# A nanobody at the strand edge of a TIR domain

An exposed β-strand offers backbone hydrogen bonds to any chain that can lie alongside it, but the visitor must also accommodate the surrounding side chains. On a TIR domain-containing protein from an unclassified Nostoc, those surroundings mixed acidic groups, which are costly to strip of water, with hydrocarbon, which favors burial.

Target sequence: MTDPQRYEENNEKALKKLAWTIQASQCQFKLILARCNYASLYDTLIEKLHKICECDINVFHLKESEMDLYNIMREESNDEVQVLMILGLESLYNLPQFWTSANYMHKEFFNNFSFPLVLWINNDVYQQMMQLAPDLENWATTINFLSCLFPSS

Starting nanobody: QVQLQESGGGLVQAGGSLRLSCTTSGFTFNTKAISWFRQAPGEEREFVGEIRYRKGTTRYADSVKGRFTISRDNAKNTFYLQMNSLKTEDTAVYYCARSYFYARGYYPDIWFDPWGQGTQVTVSS

In silico complex, binder last:
């Protein structure tokens, strides 16, 4: 049985690793998978990250109808972006198409963008990625967060 | 401690204009943006627009784009929301808030600190 303090210590280490990875990936594309099974924790984890990451964080929450990650990257890119974080993959109407489309374009991310991309995902989203976007997943760095970090008040 | 105070709300006829102010004090270098939100009774808070603190670049919700303009006066430590061509659906309490992030599509309360106390805007037909 894992106590809440151990989860908090693990997630603090994971946040530091995420911050270091983002900072080390400046001026180059890097795909980062932030795995946490409780989407309700994403807000708090990102809020804690801004206190330790020396970078400007851009956050984009997907509409449920979105199917084209590459187009989002193109539309959200500019010379000021230091990291783009994507939320909402767990709520997409057509996650299989989202992954299939992203995998088809996997080389284009590397060729056309110069900042890290962080996808906040749960286990179900990740398992579909392994099935439908293996070329994209092969380039990814994964950072795991424990799902029981924030017990009820 | 950073503080924000809105002012300039009031009653205005549809089609009219109003300028809100957000006066700031105690700002630090970690401010990313000043954001405007509004909340009508019984509704969720809605993003209106933002101005990036260092660059001055602005962005607006689709519902107000072309009608609302955000600006700043550094000498007065004040940000403005100029609201033109007002409609009855613009009636709400308007808030300014300091943002830690450049966010799109999702605005949880804890990503903003502090929030102003709000100023009422009422648009009559």
């Amino acid at each position: 049985m894992t106590d809440p303090q151990r989860y908090e210590e693990n997630n603090e280490k994971a946040l530091k690793k995420l911050a270091w990875t983002i900072q080390a990936s400046q001026c180059q594309f890097k795909l980062i998978l932030a795995r946490c099974n409780y989407a309700s924790l994403y807000d708090t984890l990102i809020e804690k990250l801004h206190k330790i990451c020396e970078c400007d964080i851009n956050v984009f929450h997907l509409k449920e109808s979105e199917m084209d990650l590459y187009n989002i990257m193109r539309e959200e890119s500019n010379d000021e972006v230091q990291v783009l974080m994507i939320l909402g993959l767990e709520s997409l109407y057509n996650l299989p198409q989202f992954w299939t489309s992203a995998n088809y374009m996997h080389k284009e991310f590397f060729n056309n963008f110069s900042f890290p991309l962080v996808l906040w995902i749960n286990n179900d989203v990740y398992q579909q990625m392994m099935q439908l976007a293996p070329d994209l997943e092969n380039w990814a760095t994964t950072i795991n967060f424990l799902s029981c970090l924030f017990p009820s008040s | 401690q950073v503080q924000l105070q809105e002012s300039g709300g009031g009653l205005v006829q549809a089609g009219g204009s109003l300028r809100l102010s957000c006066t700031t004090s105690g700002f630090t270098f970690n401010t990313k943006a000043i954001s405007w939100f509004r909340q009508a009774p019984g509704e969720e808070r809605e993003f209106v627009g933002e101005i990036r603190y260092r660059k001055g670049t602005t962005r607006y919700a689709d519902s107000v784009k072309g009608r609302f303009t955000i600006s700043r006066d550094n000498a007065k430590n004040t940000f403005y929301l100029q609201m033109n061509s007002l409609k009855t659906e613009d009636t709400a309490v308007y808030y300014c808030a300091r943002s830690y992030f450049y966010a799109r599509g999702y605005y949880p309360d804890i990503w903003f600190d502090p929030w102003g106390q709000g100023t009422q805007v009422t648009v009559s037909s």

All structures and outcomes here were computed, with a modelled interface rather than an experiment deciding each verdict. Each variant was built on, and compared with, the best design so far, called the baseline. Numbering is sequential along each chain and follows no antibody scheme. Mutated residues always belong to the nanobody.

## The CDR3 loop between helix and sheet

The first variant carried asparagine in place of Tyr106, which had hydrogen-bonded to the target's Asp43 and rested against it, His61 and Leu87. The mutation was predicted to be strongly deleterious. No reliable binding mode emerged, perhaps because the short amide could not span the same distance.

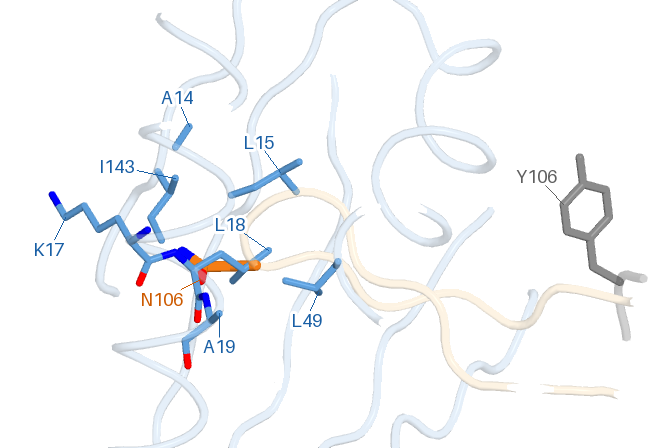
Asparagine (new side chain, orange) in place of Tyr106 (old, gray), overlaid on the earlier pose, with target residues (blue) including Leu15, Leu18 and Leu49. These views use one predicted model apiece and draw its polar contacts as dashes; the discussion ignores those that don't recur across predictions.

Next, tryptophan in place of Arg52, a CDR2 residue grazing the target's Asn58 and Glu80, accompanied phenylalanine in place of Tyr106. The pair underperformed in silico. Trp52 only brushed Glu80, while Phe106 kept the target's His61 and Leu87 but lost Asp43; the nanobody's Trp111 gained contact with target Glu47. The missing hydroxyl was a plausible cause, though neither mutation was tested alone.

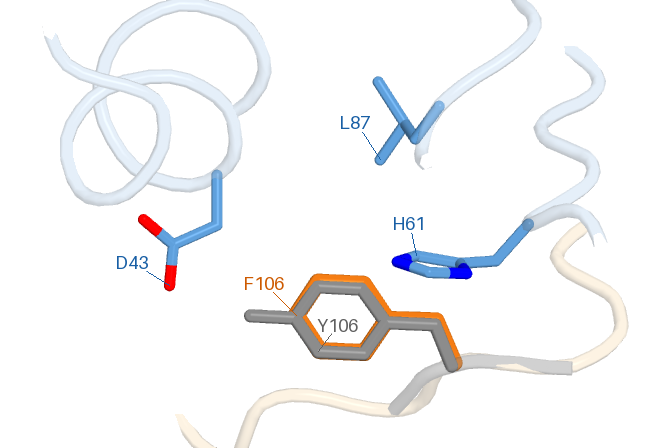
Phenylalanine in place of Tyr106, with target Asp43, His61 and Leu87.

Lysine in place of Pro108 came with phenylalanine in place of Trp111. Both original residues had touched the target's Asp43, and the tryptophan also hydrogen-bonded to its backbone and covered Ile46, Val59 and Leu87. The changes were expected to hurt badly, and the complex could not be modelled with confidence. Loss of the indole's hydrogen bond or of proline's rigidity may have contributed.

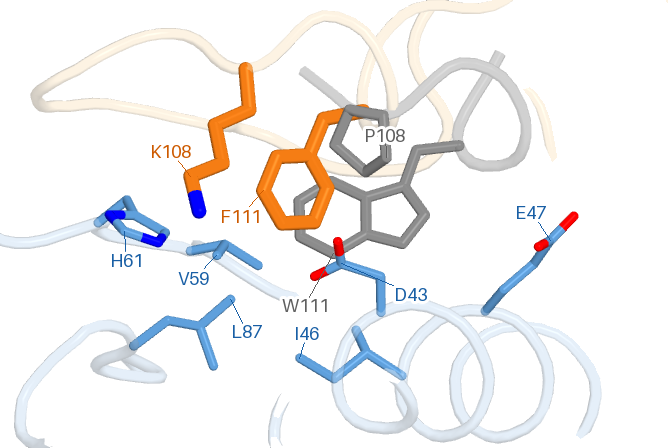
Phenylalanine in place of Trp111 and lysine in place of Pro108, with target Asp43, Ile46, Val59 and Leu87.

Another variant had leucine in place of Tyr100, which lay against the target's His50, and lysine in place of Arg104. That arginine made backbone hydrogen bonds with target Val59 and His61, touched Phe60 and formed a salt bridge with Glu76. The variant outperformed the baseline in silico and replaced it. Both new residues kept the old partners, so the contacts did not explain the gain.

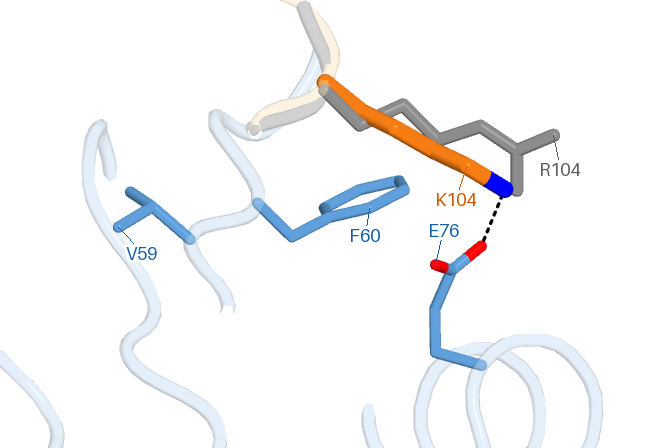
Lysine in place of Arg104, with target Val59, Phe60 and Glu76.

## The strand edge and its acidic rim

Leucine in place of Gly105, which skimmed the target's His61, was combined with arginine in place of Tyr106, the partner of target Asp43 and His61. The combination was predicted to be very harmful and gave no trustworthy pose. The loop may have needed glycine's conformational freedom, but this variant could not separate the two effects.

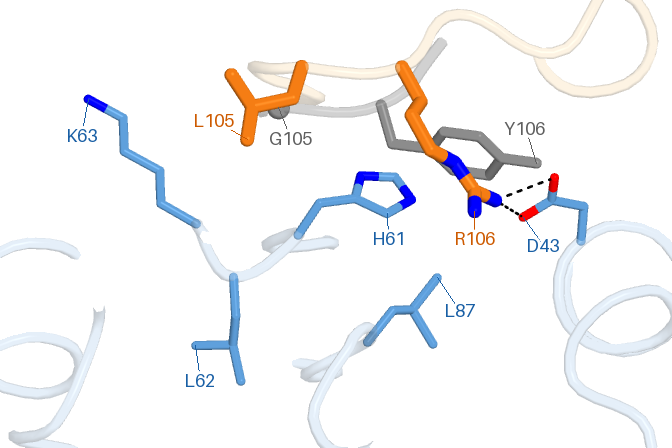
Arginine in place of Tyr106 and leucine in place of Gly105, with target Asp43, His61 and Leu87.

Lysine in place of Gly105 was then paired with leucine in place of Lys55, a CDR2 residue salt-bridged to the target's Glu80. This variant underperformed severely in silico, and its placement was uncertain. Either the lost ion pair or a side chain crowding position 105 could have contributed.

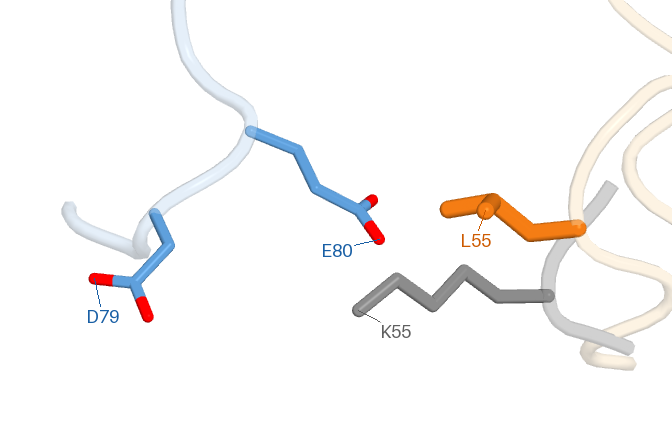
Leucine in place of Lys55, with target Asp79 and Glu80.

Glycine in place of Ala103 removed one methyl group from a residue that scarcely reached the target's Val59. It was predicted to be highly deleterious, leaving no dependable model. So light a contact explained little; added flexibility may have disturbed the neighboring backbone pairing.

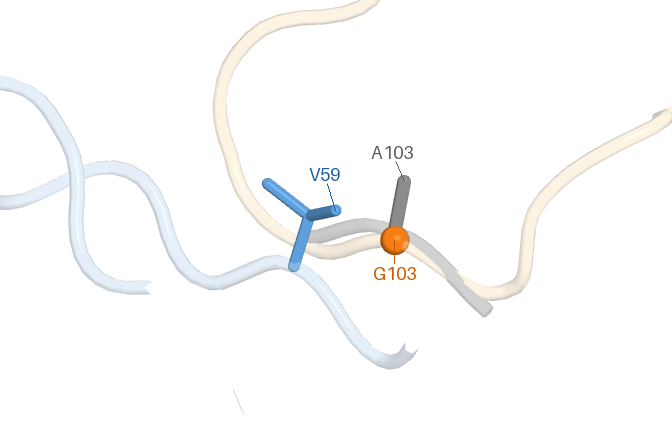
Glycine in place of Ala103, with target Val59.

## The hydrophobic patch and its borders

Leucine in place of Phe101 replaced a ring that had leaned on the target's Ile46, His50 and Ile57. The mutation was predicted to be beneficial and entered the baseline. Leu101 settled against target Ile57 and Val59, while the nanobody's Tyr102 and Trp111 gained contact with target Asp56 and Glu47, respectively. The smaller, branched side chain probably fitted the aliphatic strand better.

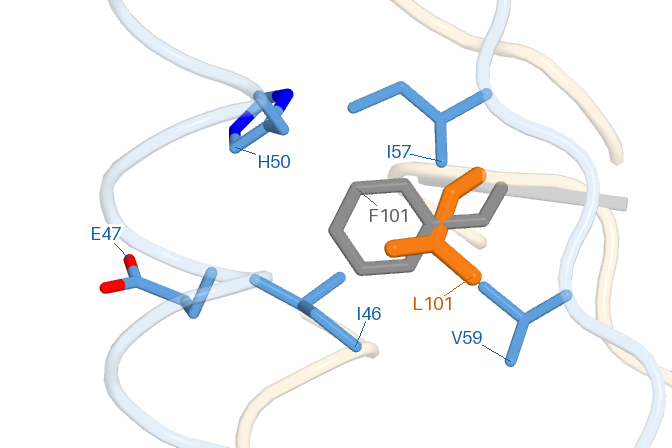
Leucine in place of Phe101, with target Ile46, His50, Ile57 and Val59.

Leucine in place of Gly105, beside the target's His61, was tried with valine in place of Trp111, whose indole spanned target Asp43, Ile46, Glu47, Val59 and Leu87. Together they were expected to hurt greatly. No convincing complex resulted. Valine could hardly cover that surface, although losing the glycine might have been enough.

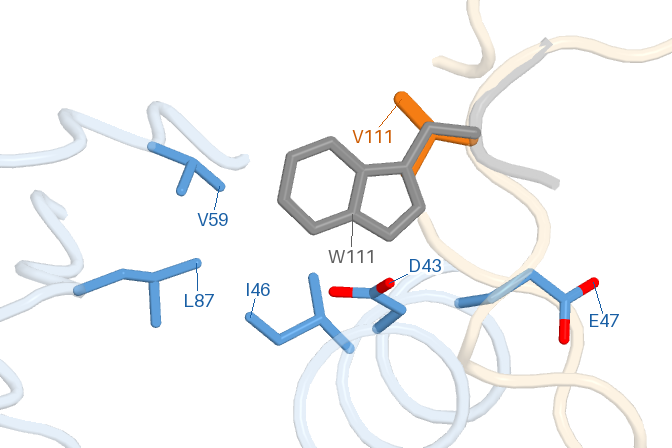
Valine in place of Trp111, overlaid on the earlier pose, with target Asp43, Ile46, Val59 and Leu87.

Tyrosine in place of Lys55 removed the charge paired with the target's Glu80. This was predicted to be neutral, and the baseline kept lysine. Tyr55 touched Glu80 without a salt bridge, and the nanobody's Leu100 gained a backbone hydrogen bond to target His50. The ion pair thus appeared replaceable.

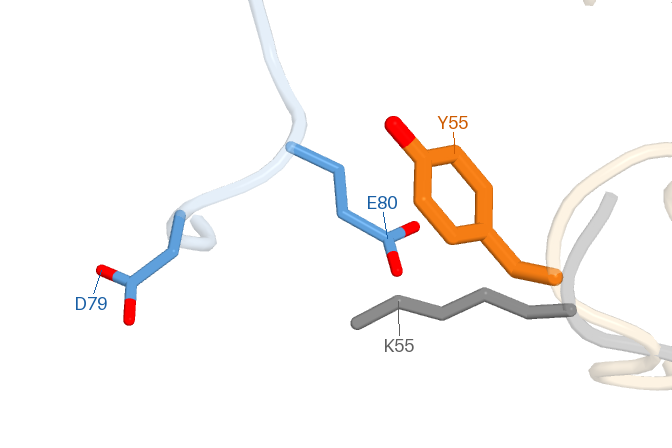
Tyrosine in place of Lys55, with target Asp79 and Glu80.

Phenylalanine in place of Leu100, next to the target's His50, came with glutamate in place of Leu101, which covered target Ile57 and Val59. In silico the variant underperformed by a wide margin, with no secure pose. Burying a carboxylate against hydrocarbon was the likelier penalty, though it was not isolated.

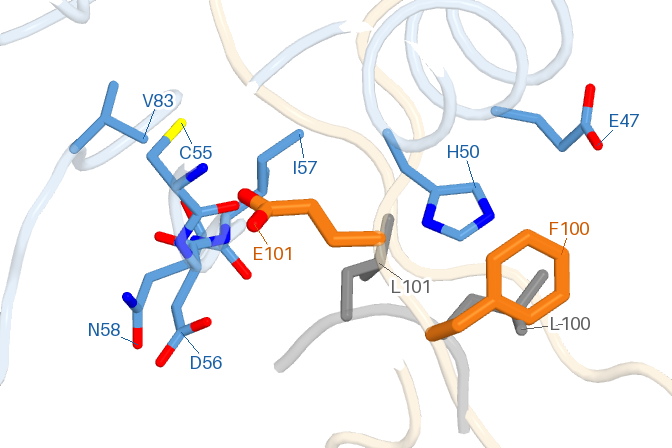
Glutamate in place of Leu101 and phenylalanine in place of Leu100, overlaid on the earlier pose, with target Glu47, His50, Asp56 and Ile57.

Arginine in place of Ile110, which lay along the target helix at Asp43, Thr44 and Glu47, was joined by asparagine in place of Trp111, over the adjacent hydrophobic patch. The pair was predicted to be severely harmful, and the binding geometry was unresolved. Two polar side chains presumably could not replace the lost nonpolar packing.

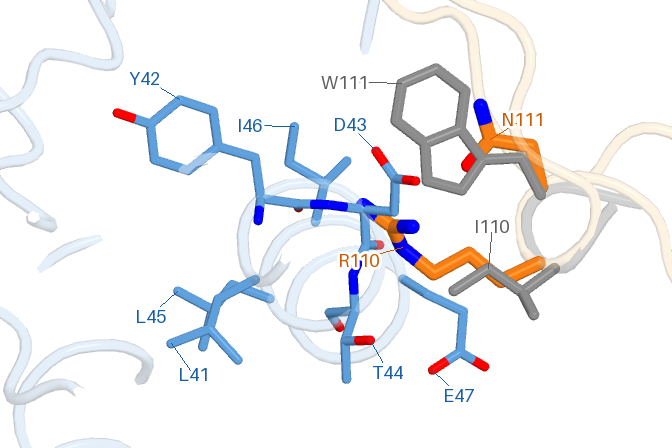
Asparagine in place of Trp111 and arginine in place of Ile110, overlaid on the earlier pose, with target Asp43, Thr44, Ile46 and Glu47.

## The carboxylates flanking the strand

Phenylalanine in place of Tyr102 was combined with arginine in place of Tyr106. Tyr102 had touched the target's Asp56 and Asn58 and paired with the backbone of Ile57 and Val59; Tyr106 had met target Asp43, His61 and Leu87. Predicted to be helpful, both mutations were carried forward. Phe102 preserved the old contacts, while Arg106 gave up Leu87 but formed a salt bridge with Asp43 and a hydrogen bond to His61. Charge complementarity plausibly helped, though the credit could not be divided. The earlier loss with Arg106 now pointed toward its companion, Leu105.

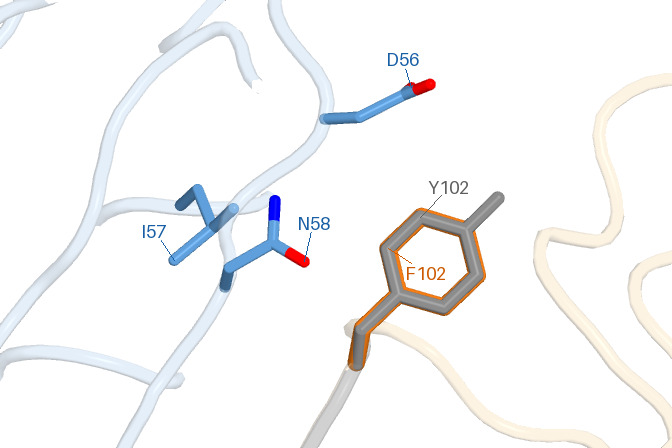
Phenylalanine in place of Tyr102, with target Asp56, Ile57 and Asn58.

Arginine in place of Lys104 restored the original residue beside the target's Val59, Phe60, His61 and Glu76. The exchange was predicted to be harmless but no better, so lysine stayed. All those contacts persisted, suggesting that either cation served and that the earlier paired gain owed more to Leu100.

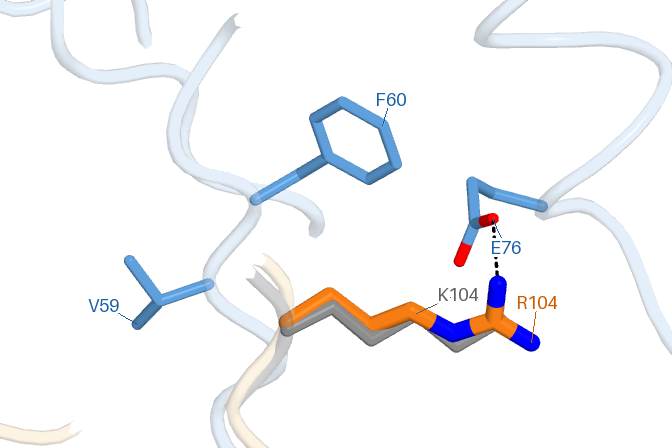
Arginine in place of Lys104, with target Val59, Phe60 and Glu76.

Serine in place of Gly105, near the target's His61, accompanied arginine in place of Trp111, which bridged the target's helix and sheet. These mutations were expected to hurt substantially and yielded no credible arrangement. A charge on the hydrophobic patch, a strained loop, or both could have been responsible.

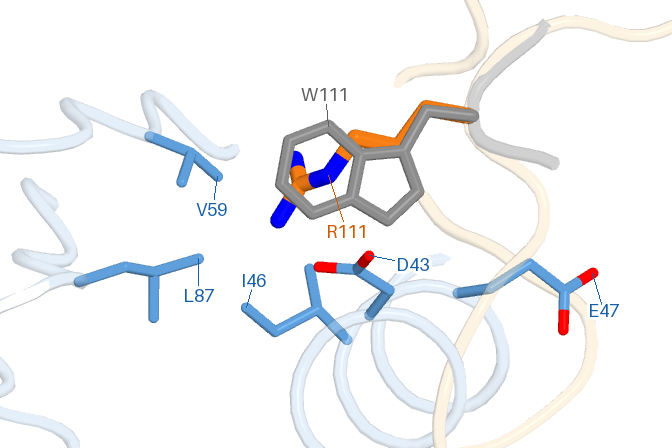
Arginine in place of Trp111, overlaid on the earlier pose, with target Asp43, Ile46, Glu47, Val59 and Leu87.

Leucine in place of Arg106 put hydrocarbon where a guanidinium had engaged the target's Asp43 and His61. It underperformed in silico. Leu106 still touched His61, but both polar interactions vanished, and the nanobody's Leu101 lost target Val59. Together with the asparagine and phenylalanine variants, this suggested that position 106 needed a polar group able to reach Asp43.

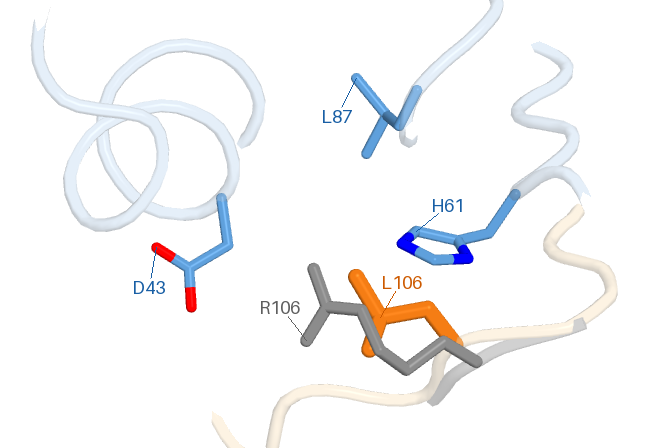
Leucine in place of Arg106, with target Asp43, His61 and Leu87.

## The interface as a whole

The best design differed from the start by Leu100, Leu101, Phe102, Lys104 and Arg106. It far outperformed the starting nanobody in silico, and its interface was modelled with confidence.

Final nanobody: QVQLQESGGGLVQAGGSLRLSCTTSGFTFNTKAISWFRQAPGEEREFVGEIRYRKGTTRYADSVKGRFTISRDNAKNTFYLQMNSLKTEDTAVYYCARSLLFAKGRYPDIWFDPWGQGTQVTVSS

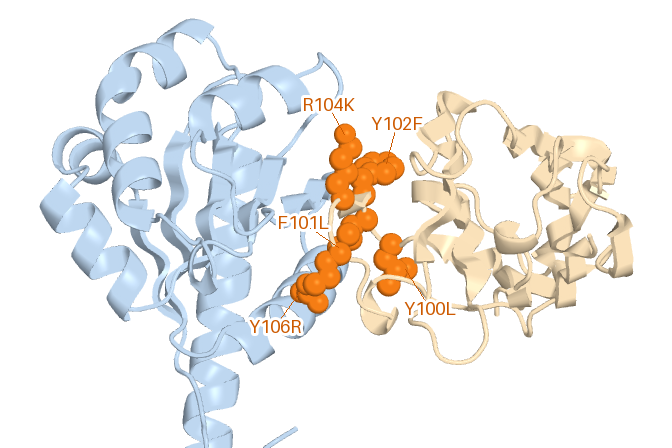
The final complex, with the target pale blue, the nanobody pale orange and side chains that differ from the start as orange spheres.

The predictions favored a CDR3 that paired with the target's strand through the backbone of residues 102 and 104. Leu101 covered target Ile57 and Val59, Leu100 met His50, and Ile110 and Trp111 lay against the helix, with the indole extending onto the sheet. Long cations suited the flanking acids: lysine or arginine at 104 for target Glu76, and arginine at 106 for target Asp43. The nanobody's Lys32 and Arg54 paired with target Asp56, and its Arg52 with target Glu80, while position 55 tolerated tyrosine.

The predictions disfavored glycine at nanobody position 103 and short or nonpolar side chains at 106. They also argued against an acid at 101 and against replacing Gly105 or Trp111, although that evidence came only from paired mutations.